# Editing a minibinder against a NUDIX hydrolase

The starting design was a 90-residue minibinder that laid its first and third helices against a NUDIX hydrolase from a Chloroflexota bacterium.

Target sequence: MRPPSPSLMEEAERLALAALSRQGARAERLMAGVLLLRQRDGQERLVRVLARRGPHHRGGRGALGMHWLLPPGPEELVALTDVGRRLVWLLPRREFEARARPQAGGRHHLDWLVLPLGPSSLPLEEEFEGYLLGREGVPDLIRGGAQR

Starting design: SMSPAQIAMKAIQELIKYLFDGDEEAKEKAKKLYKSYDESQRKYVVKFLDNQAKDKPKYKDKILEFVKEALDSPEANDEGLKKLYKKLTQ

Structure prediction before any mutation:
């Protein structure tokens, strides 16, 4: 008997937890799509996990993008999780919403380009590289930032 | 486990219906839940409302209405909610 395959959200939760752990953070799953992050200064923050399997084609001619839909909630941090590429961006909700388009029900929709085909008003994925976990340094969001 | 954030989420979900869908029954449910919460649970609700009021001024009046009604309870020592009320009325 094979165990059930994990859902996209379950895979995304595991990836986000692993990425946070490798950055020295303590985090745990609180409920579906929500993590509790214990920062190094002892503060606790909630993280909303958003999950995608990877970039999607935009239009008919090979441009690639990502879209993320953020529901309203108490979570001050957002983990954008691409399961297919195993990438996790951690950013403040306020910064996500500043770059996003409002939608009905208090939701926010962020689109970005992974592979553009010509000019566009959409941001490029590279503009979010500073939020990507597993790069250089420990992000201030994980550290708690209060010491400086 | 039953963390304060998990417990508070139920009231926050009702507040989302009230604020964004105009559901007045959800406001009453959120009020009842909020009044049953302890300080640690209330903290998450207050933080949610504060963030919504700062980020989405068009919902400020609805948030103030909830805050006024929740303060009309015997919990006179709800510092977080009182502080939010003062913010909203400045």
């Amino acid at each position: 008997m094979r165990p059930p395959s994990p859902s996209l959200m379950e895979e995304a939760e595991r990836l986000a937890l692993a990425a946070l752990s490798r950055q020295g953070a303590r985090a745990e799953r609180l409920m579906a799509g929500v993590l509790l992050l214990r920062q190094r200064d002892g503060q606790e923050r909630l993280v909303r996990v958003l999950a995608r399997r990877g970039p999607h084609h935009r239009g008919g001619r090979g441009a690639l993008g990502m879209h993320w839909l953020l529901p309203p909630g108490p979570e001050e941090l957002v983990a954008l999780t691409d399961v297919g590429r195993r990438l996790v961006w951690l950013l403040p909700r306020r910064e996500f919403e500043a770059r996003a388009r409002p939608q009905a029900g208090g939701r926010h929709h962020l689109d970005w380009l992974v592979l553009p085909l010509g000019p566009s008003s959409l941001p490029l994925e590279e503009e979010f590289e500073g939020y990507l976990l597993g790069r250089e340094g420990v992000p201030d969001l994980i550290r708690g930032g209060a010491q400086r | 486990s039953m963390s304060p954030a998990q417990i508070a989420m139920k009231a926050i979900q009702e507040l989302i219906k009230y604020l964004f869908d105009g559901d007045e029954e959800a406001k009453e449910k959120a009020k009842k839940l909020y009044k049953s919460y302890d300080e640690s649970q209330r903290k998450y609700v207050v933080k949610f409302l504060d963030n919504q009021a700062k980020d989405k001024p068009k919902y400020k009046d609805k948030i103030l209405e909830f805050v006024k009604e929740a303060l009309d309870s015997p919990e006179a020592n709800d510092e977080g909610l009182k502080k939010l009320y003062k913010k909203l009325t400045q």

All structures and binding outcomes described here were computed, and none was measured.

Binder helix 1 made mostly nonpolar contacts, running from target L30, M31 and L46 past the P72–P74 loop to G105 and G106. Helix 3 also met target L46 and that loop, while charged side chains in and just after this helix paired with target E76, R94 and E97.

Each trial edited the best binder so far, called the parent, and was compared with it. Edits were carried forward only where stated.

## Trial 1: Q6→M/F48→E

In helix 1, binder Q6 touched target L30 and M31 and hydrogen-bonded to the L30 backbone. In helix 3, F48 lay against target G73 and P74. Predicted binding was much weaker after the edits, and no reliable pose emerged. Losing the hydrogen bond or placing a charge against a nonpolar loop could have been responsible.

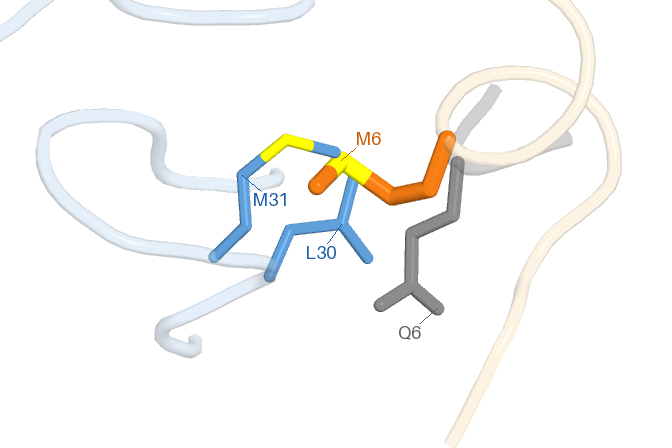
Q6→M overlaid on the parent's pose near target L30 and M31, with the old side chain gray, the new one orange and target residues blue. Only one of the repeated predictions is pictured each time, with dashes for its possible hydrogen bonds; the text goes by what most predictions agree on, which may be fewer bonds.

## Trial 2: A5→V/Y44→G/F48→L

Binder A5 (helix 1) and Y44 (helix 3) both touched target L46, while F48 covered target G73 and P74. The variant ranked far worse and could not be placed with confidence. Removing two aromatic rings probably cost packing, and glycine may have loosened helix 3.

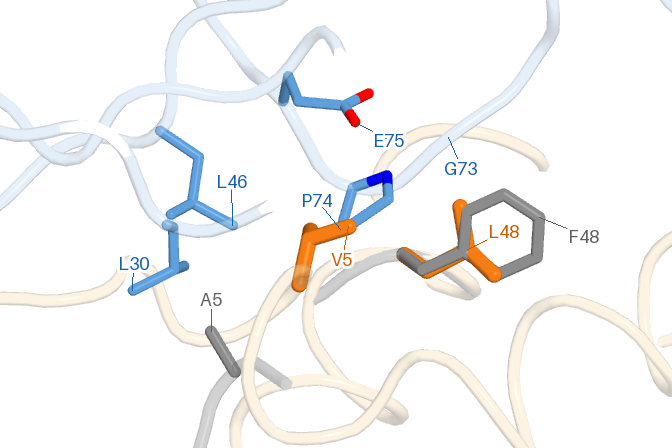
A5→V and F48→L on the parent's pose, near target L30, L46, G73 and P74.

## Trial 3: K56→Y

Binder K56, in the loop after helix 3, formed a salt bridge with target E97. Tyrosine brought a large predicted loss and left the pose uncertain. Because the edit stood alone, it suggested that this charge pair mattered.

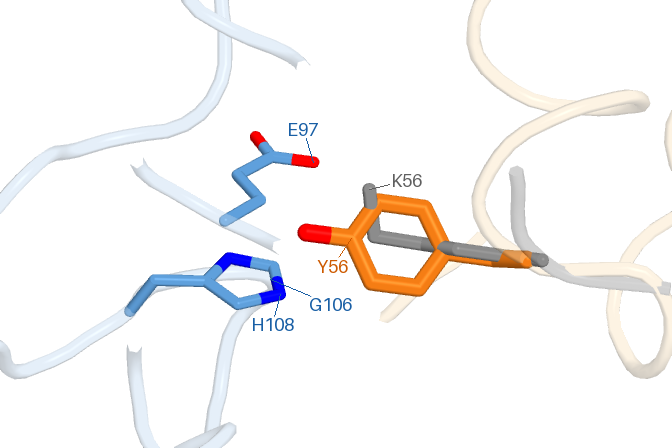
K56→Y on the parent's pose, near target E97, G106 and H108.

## Trial 4: M9→F/D21→E

In helix 1, M9 contacted target M31 and P74, and D21 only grazed target G105. Predicted binding was essentially unchanged. F9 additionally reached target V34 and E75, while E21 made no lasting contact. The extra contacts brought no evident benefit.

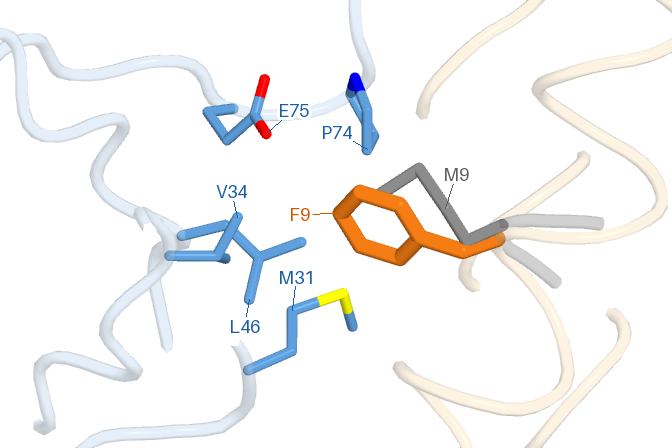
M9→F among target M31, V34, P74 and E75.

## Trial 5: A5→L

The methyl group of binder A5 touched only target L46. Leucine was computed to be favorable and was carried forward. It reached target L30, M31 and V34 as well, and binder N51 gained a hydrogen bond to the target P74 backbone. Fuller hydrophobic packing probably outweighed the loss of binder Q6's hydrogen bond in this parent.

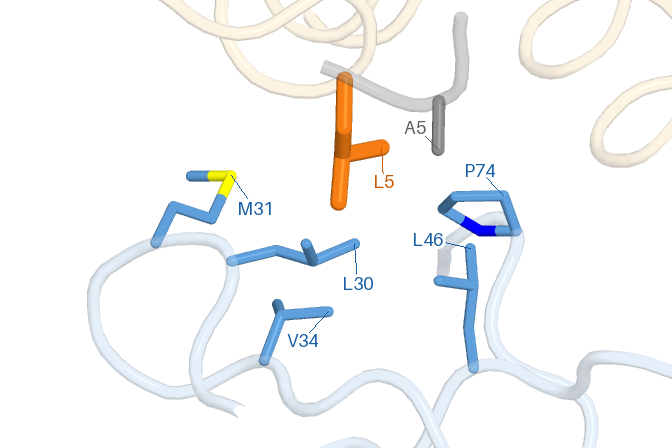
A5→L among target L30, M31, V34 and L46.

## Trial 6: F20→Q

Binder F20, in helix 1, rested on target P72, G105 and G106. The glutamine variant was expected to be a much weaker binder and had no dependable pose. Proline and glycine offer surfaces that suit a flat ring, which a flexible amide probably could not replace.

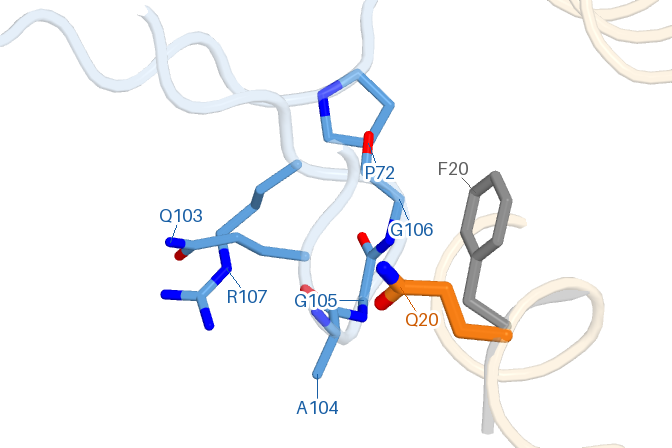
F20→Q on the parent's pose, near target P72, G105 and G106.

## Trial 7: L5→I/Y44→W

Binder L5 contacted target L30, M31, V34 and L46, sharing the last with binder Y44. Together the edits gave a large predicted gain, and both were kept. I5 touched target L30, L36 and L46, and W44 spanned target E44 and L46. Binder Q6 regained its hydrogen bond, and K47 formed one to the target E44 backbone. The broader ring may have seated the helices better, though neither edit was tested alone.

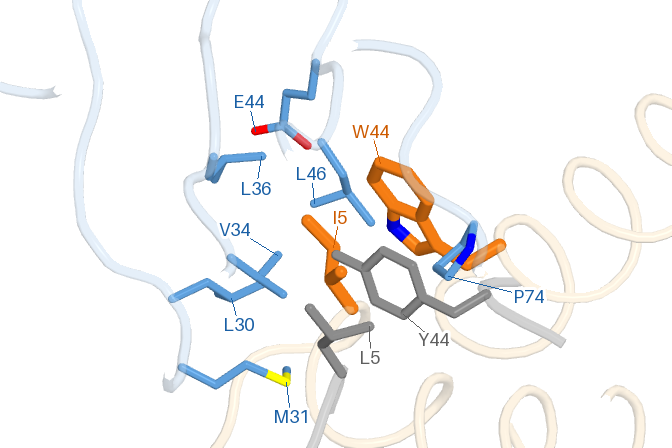
L5→I and Y44→W beside target L30, L36, E44 and L46.

## Trial 8: I12→L/F48→K

Binder I12, in helix 1, touched target P74, and F48 touched both G73 and P74. This pair of edits ranked far worse. L12 kept its contact, and K48 formed a salt bridge with target E76, but binder W44 lost its contact with target L46. The new charge pair apparently could not make up for disturbed aromatic packing.

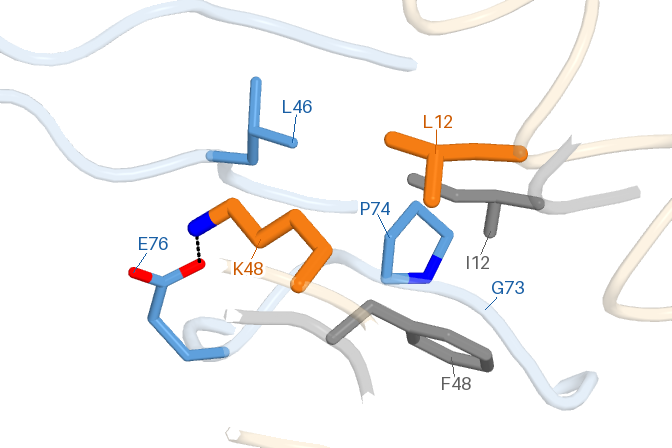
I12→L and F48→K beside target L46, G73, P74 and E76.

## Trial 9: M9→K/F48→Y/N51→D

Binder M9 and F48 flanked target P74, and N51, in helix 3, hydrogen-bonded to target E76. The combination was computed to be highly unfavorable, with no trustworthy pose. Lysine probably put a charge among nonpolar groups, and aspartate may have repelled target E76.

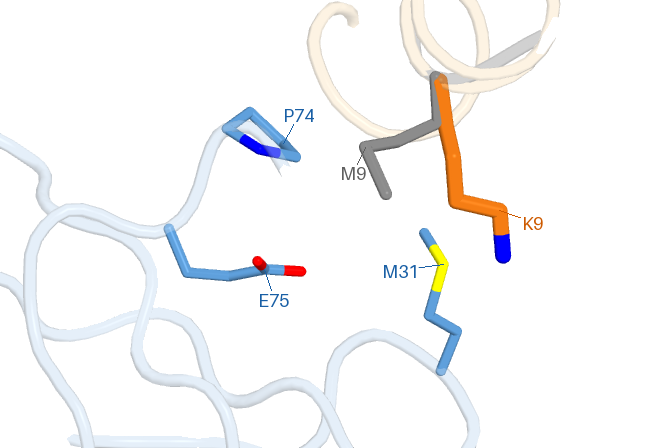
M9→K on the parent's pose, near target M31, P74 and E75.

## Trial 10: I5→L/D21→R/F48→Y

Binder I5 lay among target L30, L36 and L46, D21 brushed target G105, and F48 covered target G73 and P74. Predicted binding became far weaker. The pose was unresolved, so contacts could not show which edit was responsible.

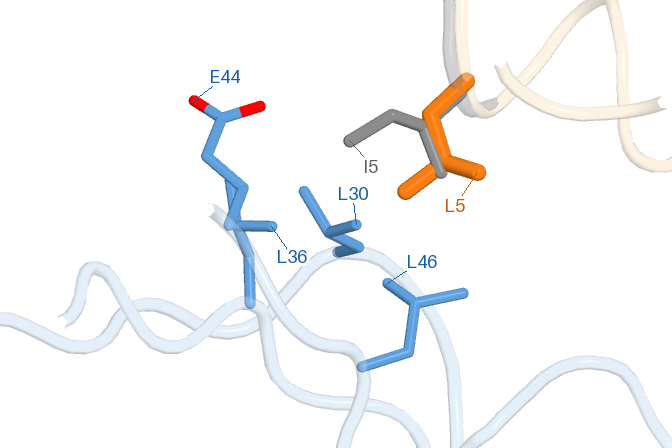
I5→L near target L30, L36 and L46.

## Trial 11: I5→P/F48→R

Binder I5 sat on the target's leucines, and F48 on its G73–P74 segment. A large predicted loss followed their replacement. P5 touched only target L30, and R48 left that segment for target L46 and E76, while binder K47 lost its bridge to E76. Arginine seemingly traded one salt bridge for another at the expense of packing.

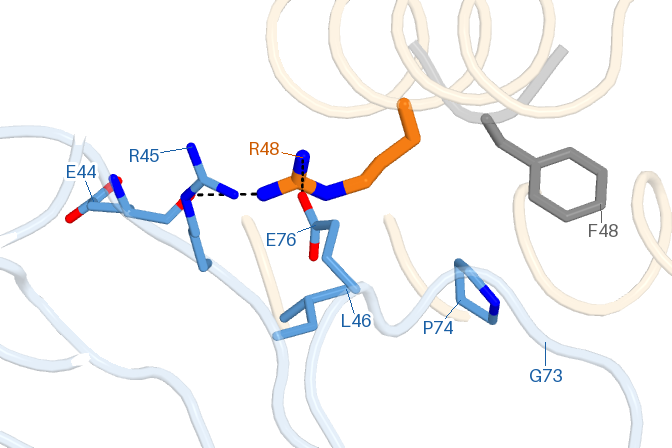
F48→R near target L46, G73, P74 and E76.

## Trial 12: S3→K/F20→Y

Binder S3, in the loop before helix 1, scarcely reached target L30, and F20 lay on target P72, G105 and G106. The variant ranked better and became the parent. K3 formed a salt bridge with target E28 and lay along L30 and L36, despite the nearby positive charge of target R38. Y20 preserved the ring's contacts. The new contacts pointed toward lysine, but its contribution was not isolated.

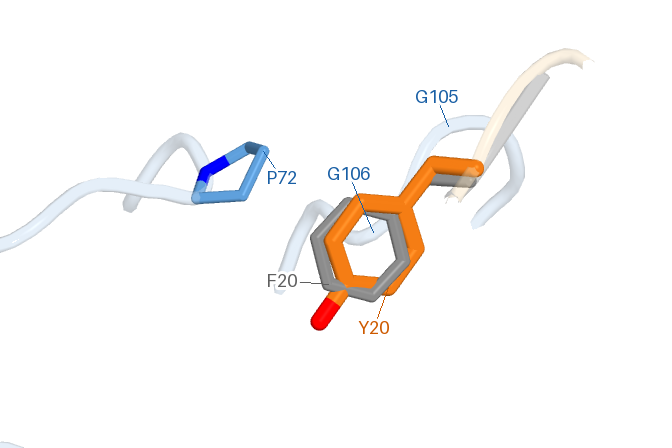
F20→Y beside target P72, G105 and G106.

## Trial 13: K3→N/D55→N

Binder K3 paired with target E28, and D55, in helix 3, with target R94. With both neutralized, predicted binding was much weaker. N3 touched only target L30, N55 had no stable partner, and binder K47 lost its bridge to target E76. The missing charge pairs were the likely cause.

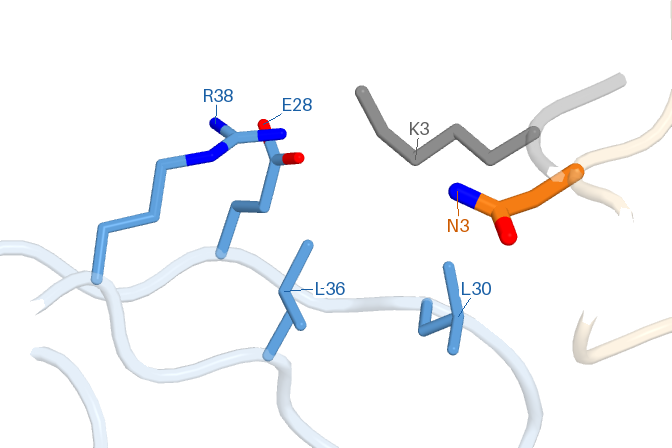
K3→N near target E28, L30, L36 and R38.

## Trial 14: F48→Y/D55→E/K56→R

Binder F48 covered target G73 and P74, while D55 and K56 paired with target R94 and E97, respectively. These conservative edits were computed to be unfavorable. Y48 and R56 kept their partners, but E55 lost target R94, and binder N51 lost its hydrogen bond to target E76. Side-chain length may therefore have mattered at position 55, along with charge.

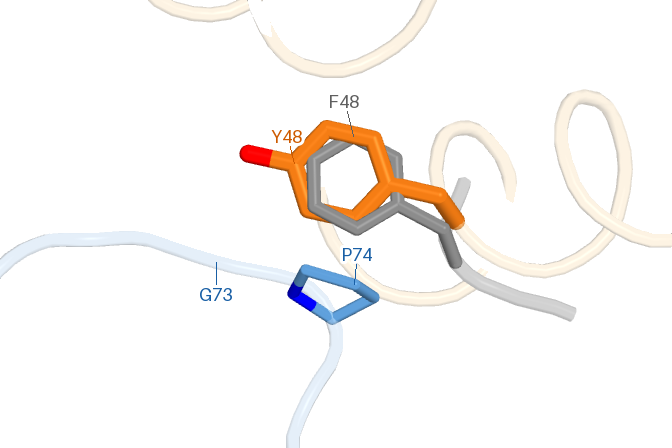
F48→Y beside target G73 and P74.

## Trial 15: K47→H/N51→V

From helix 3, K47 held target E76 by a salt bridge and N51 held it by a hydrogen bond. The edited design was expected to be a far weaker binder. H47 hardly reached that glutamate and V51 made no persistent contact, suggesting that target E76 needed polar partners.

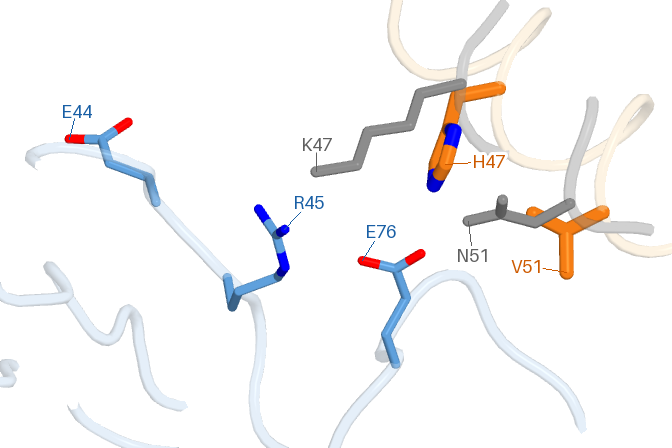
K47→H and N51→V near target E44, R45 and E76.

## Trial 16: K3→R/K47→L/F48→Y

Binder K3 and K47 paired with target E28 and E76, respectively, and F48 rested on target G73 and P74. The result was a predicted loss. R3 kept the salt bridge and Y48 the packing, but L47 no longer engaged the target. Its lost bridge was a plausible cause, although the other edits may have contributed.

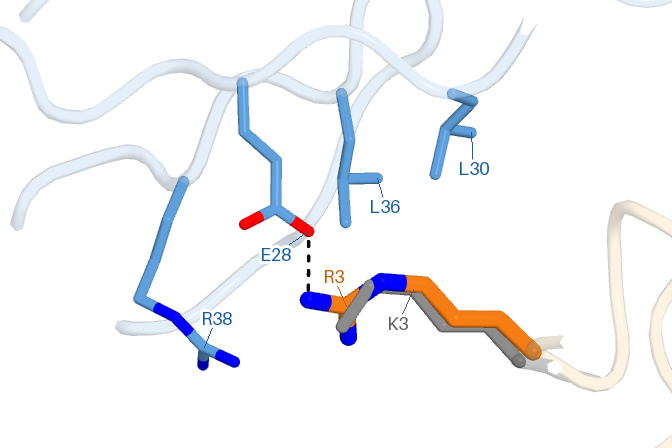
K3→R near target E28, L30, L36 and R38.

## Trial 17: Q6→N/K56→A

Binder Q6 contacted target L30 and M31, and K56 paired with target E97. With both shortened, the design ranked far worse. N6 kept the backbone hydrogen bond but lost the packing, and A56 had no partner. As in trial 3, losing the bridge to target E97 probably hurt.

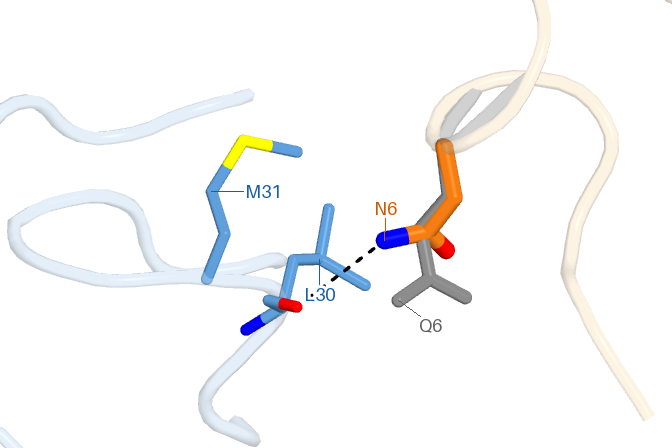
Q6→N beside target L30 and M31.

## Trial 18: K3→W/I12→M/K47→H

Binder K3 and K47 formed salt bridges with target E28 and E76, and I12 touched target P74. The edits were computed to be strongly unfavorable. W3 lay against target E28, L36 and R38, M12 stayed on P74, and H47 hydrogen-bonded to E76. These contacts were apparently poor substitutes for the charge pairs.

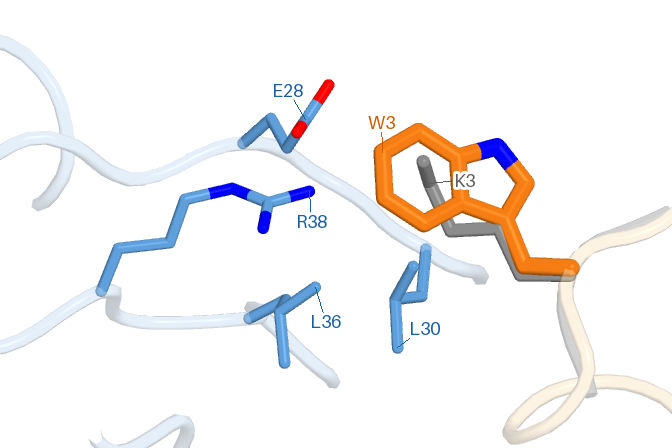
K3→W near target E28, L30, L36 and R38.

## Trial 19: I5→A/K47→R/A76→P

In this parent, I5 touched target L30 and L46, and K47 paired with target E76. The binder's own A76, in a loop, made no regular target contact. Predicted binding was stronger, and all three edits were kept. R47 retained the salt bridge and added a hydrogen bond to the target E44 backbone, while binder N51 gained one to target R94. A5 touched only target L46, and binder Q6 lost its hydrogen bond. The new bonds may have outweighed these losses, and P76, still without a target partner, may have stiffened its loop.

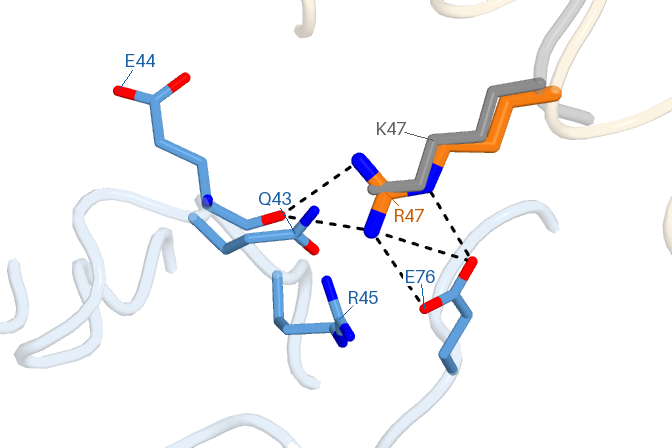
K47→R near target Q43, E44, R45 and E76.

## The resulting design

The best design came from trial 19 and ranked far better than the start, with a confidently predicted interface. It carried S3→K/F20→Y/Y44→W/K47→R/A76→P, position 5 having returned to alanine.

Final design: SMKPAQIAMKAIQELIKYLYDGDEEAKEKAKKLYKSYDESQRKWVVRFLDNQAKDKPKYKDKILEFVKEALDSPEPNDEGLKKLYKKLTQ

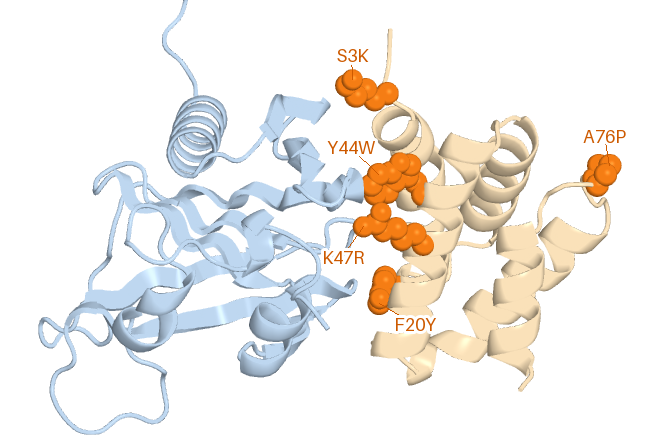
The whole final complex, with the target pale blue, the binder pale orange and side chains that differ from the start as orange spheres.

## What this target wants from a binder

The predictions favored a nonpolar center built around flat rings: phenylalanine or tyrosine at binder position 20 over target P72, G105 and G106, tryptophan at 44 against target E44 and L46, and phenylalanine at 48 on target G73 and P74. Every variant that replaced F48 ranked worse, even with tyrosine, although all carried other edits. Binder M9, I12 and I16 completed this surface. Alanine, leucine and isoleucine at position 5 each appeared in an improved design, so no single size was established there.

Around that center, the predictions favored complementary charges: binder K3 with target E28, arginine or lysine at 47 with target E76, D55 with target R94, and K56 with target E97. Binder N51 added hydrogen bonds to target E76 and R94.

The predictions disfavored variants that neutralized these pairs, put a charge at binder position 9 or 48, or removed the ring at 20 or 44. Among those warnings, only the ones at positions 20 and 56 rested on single edits.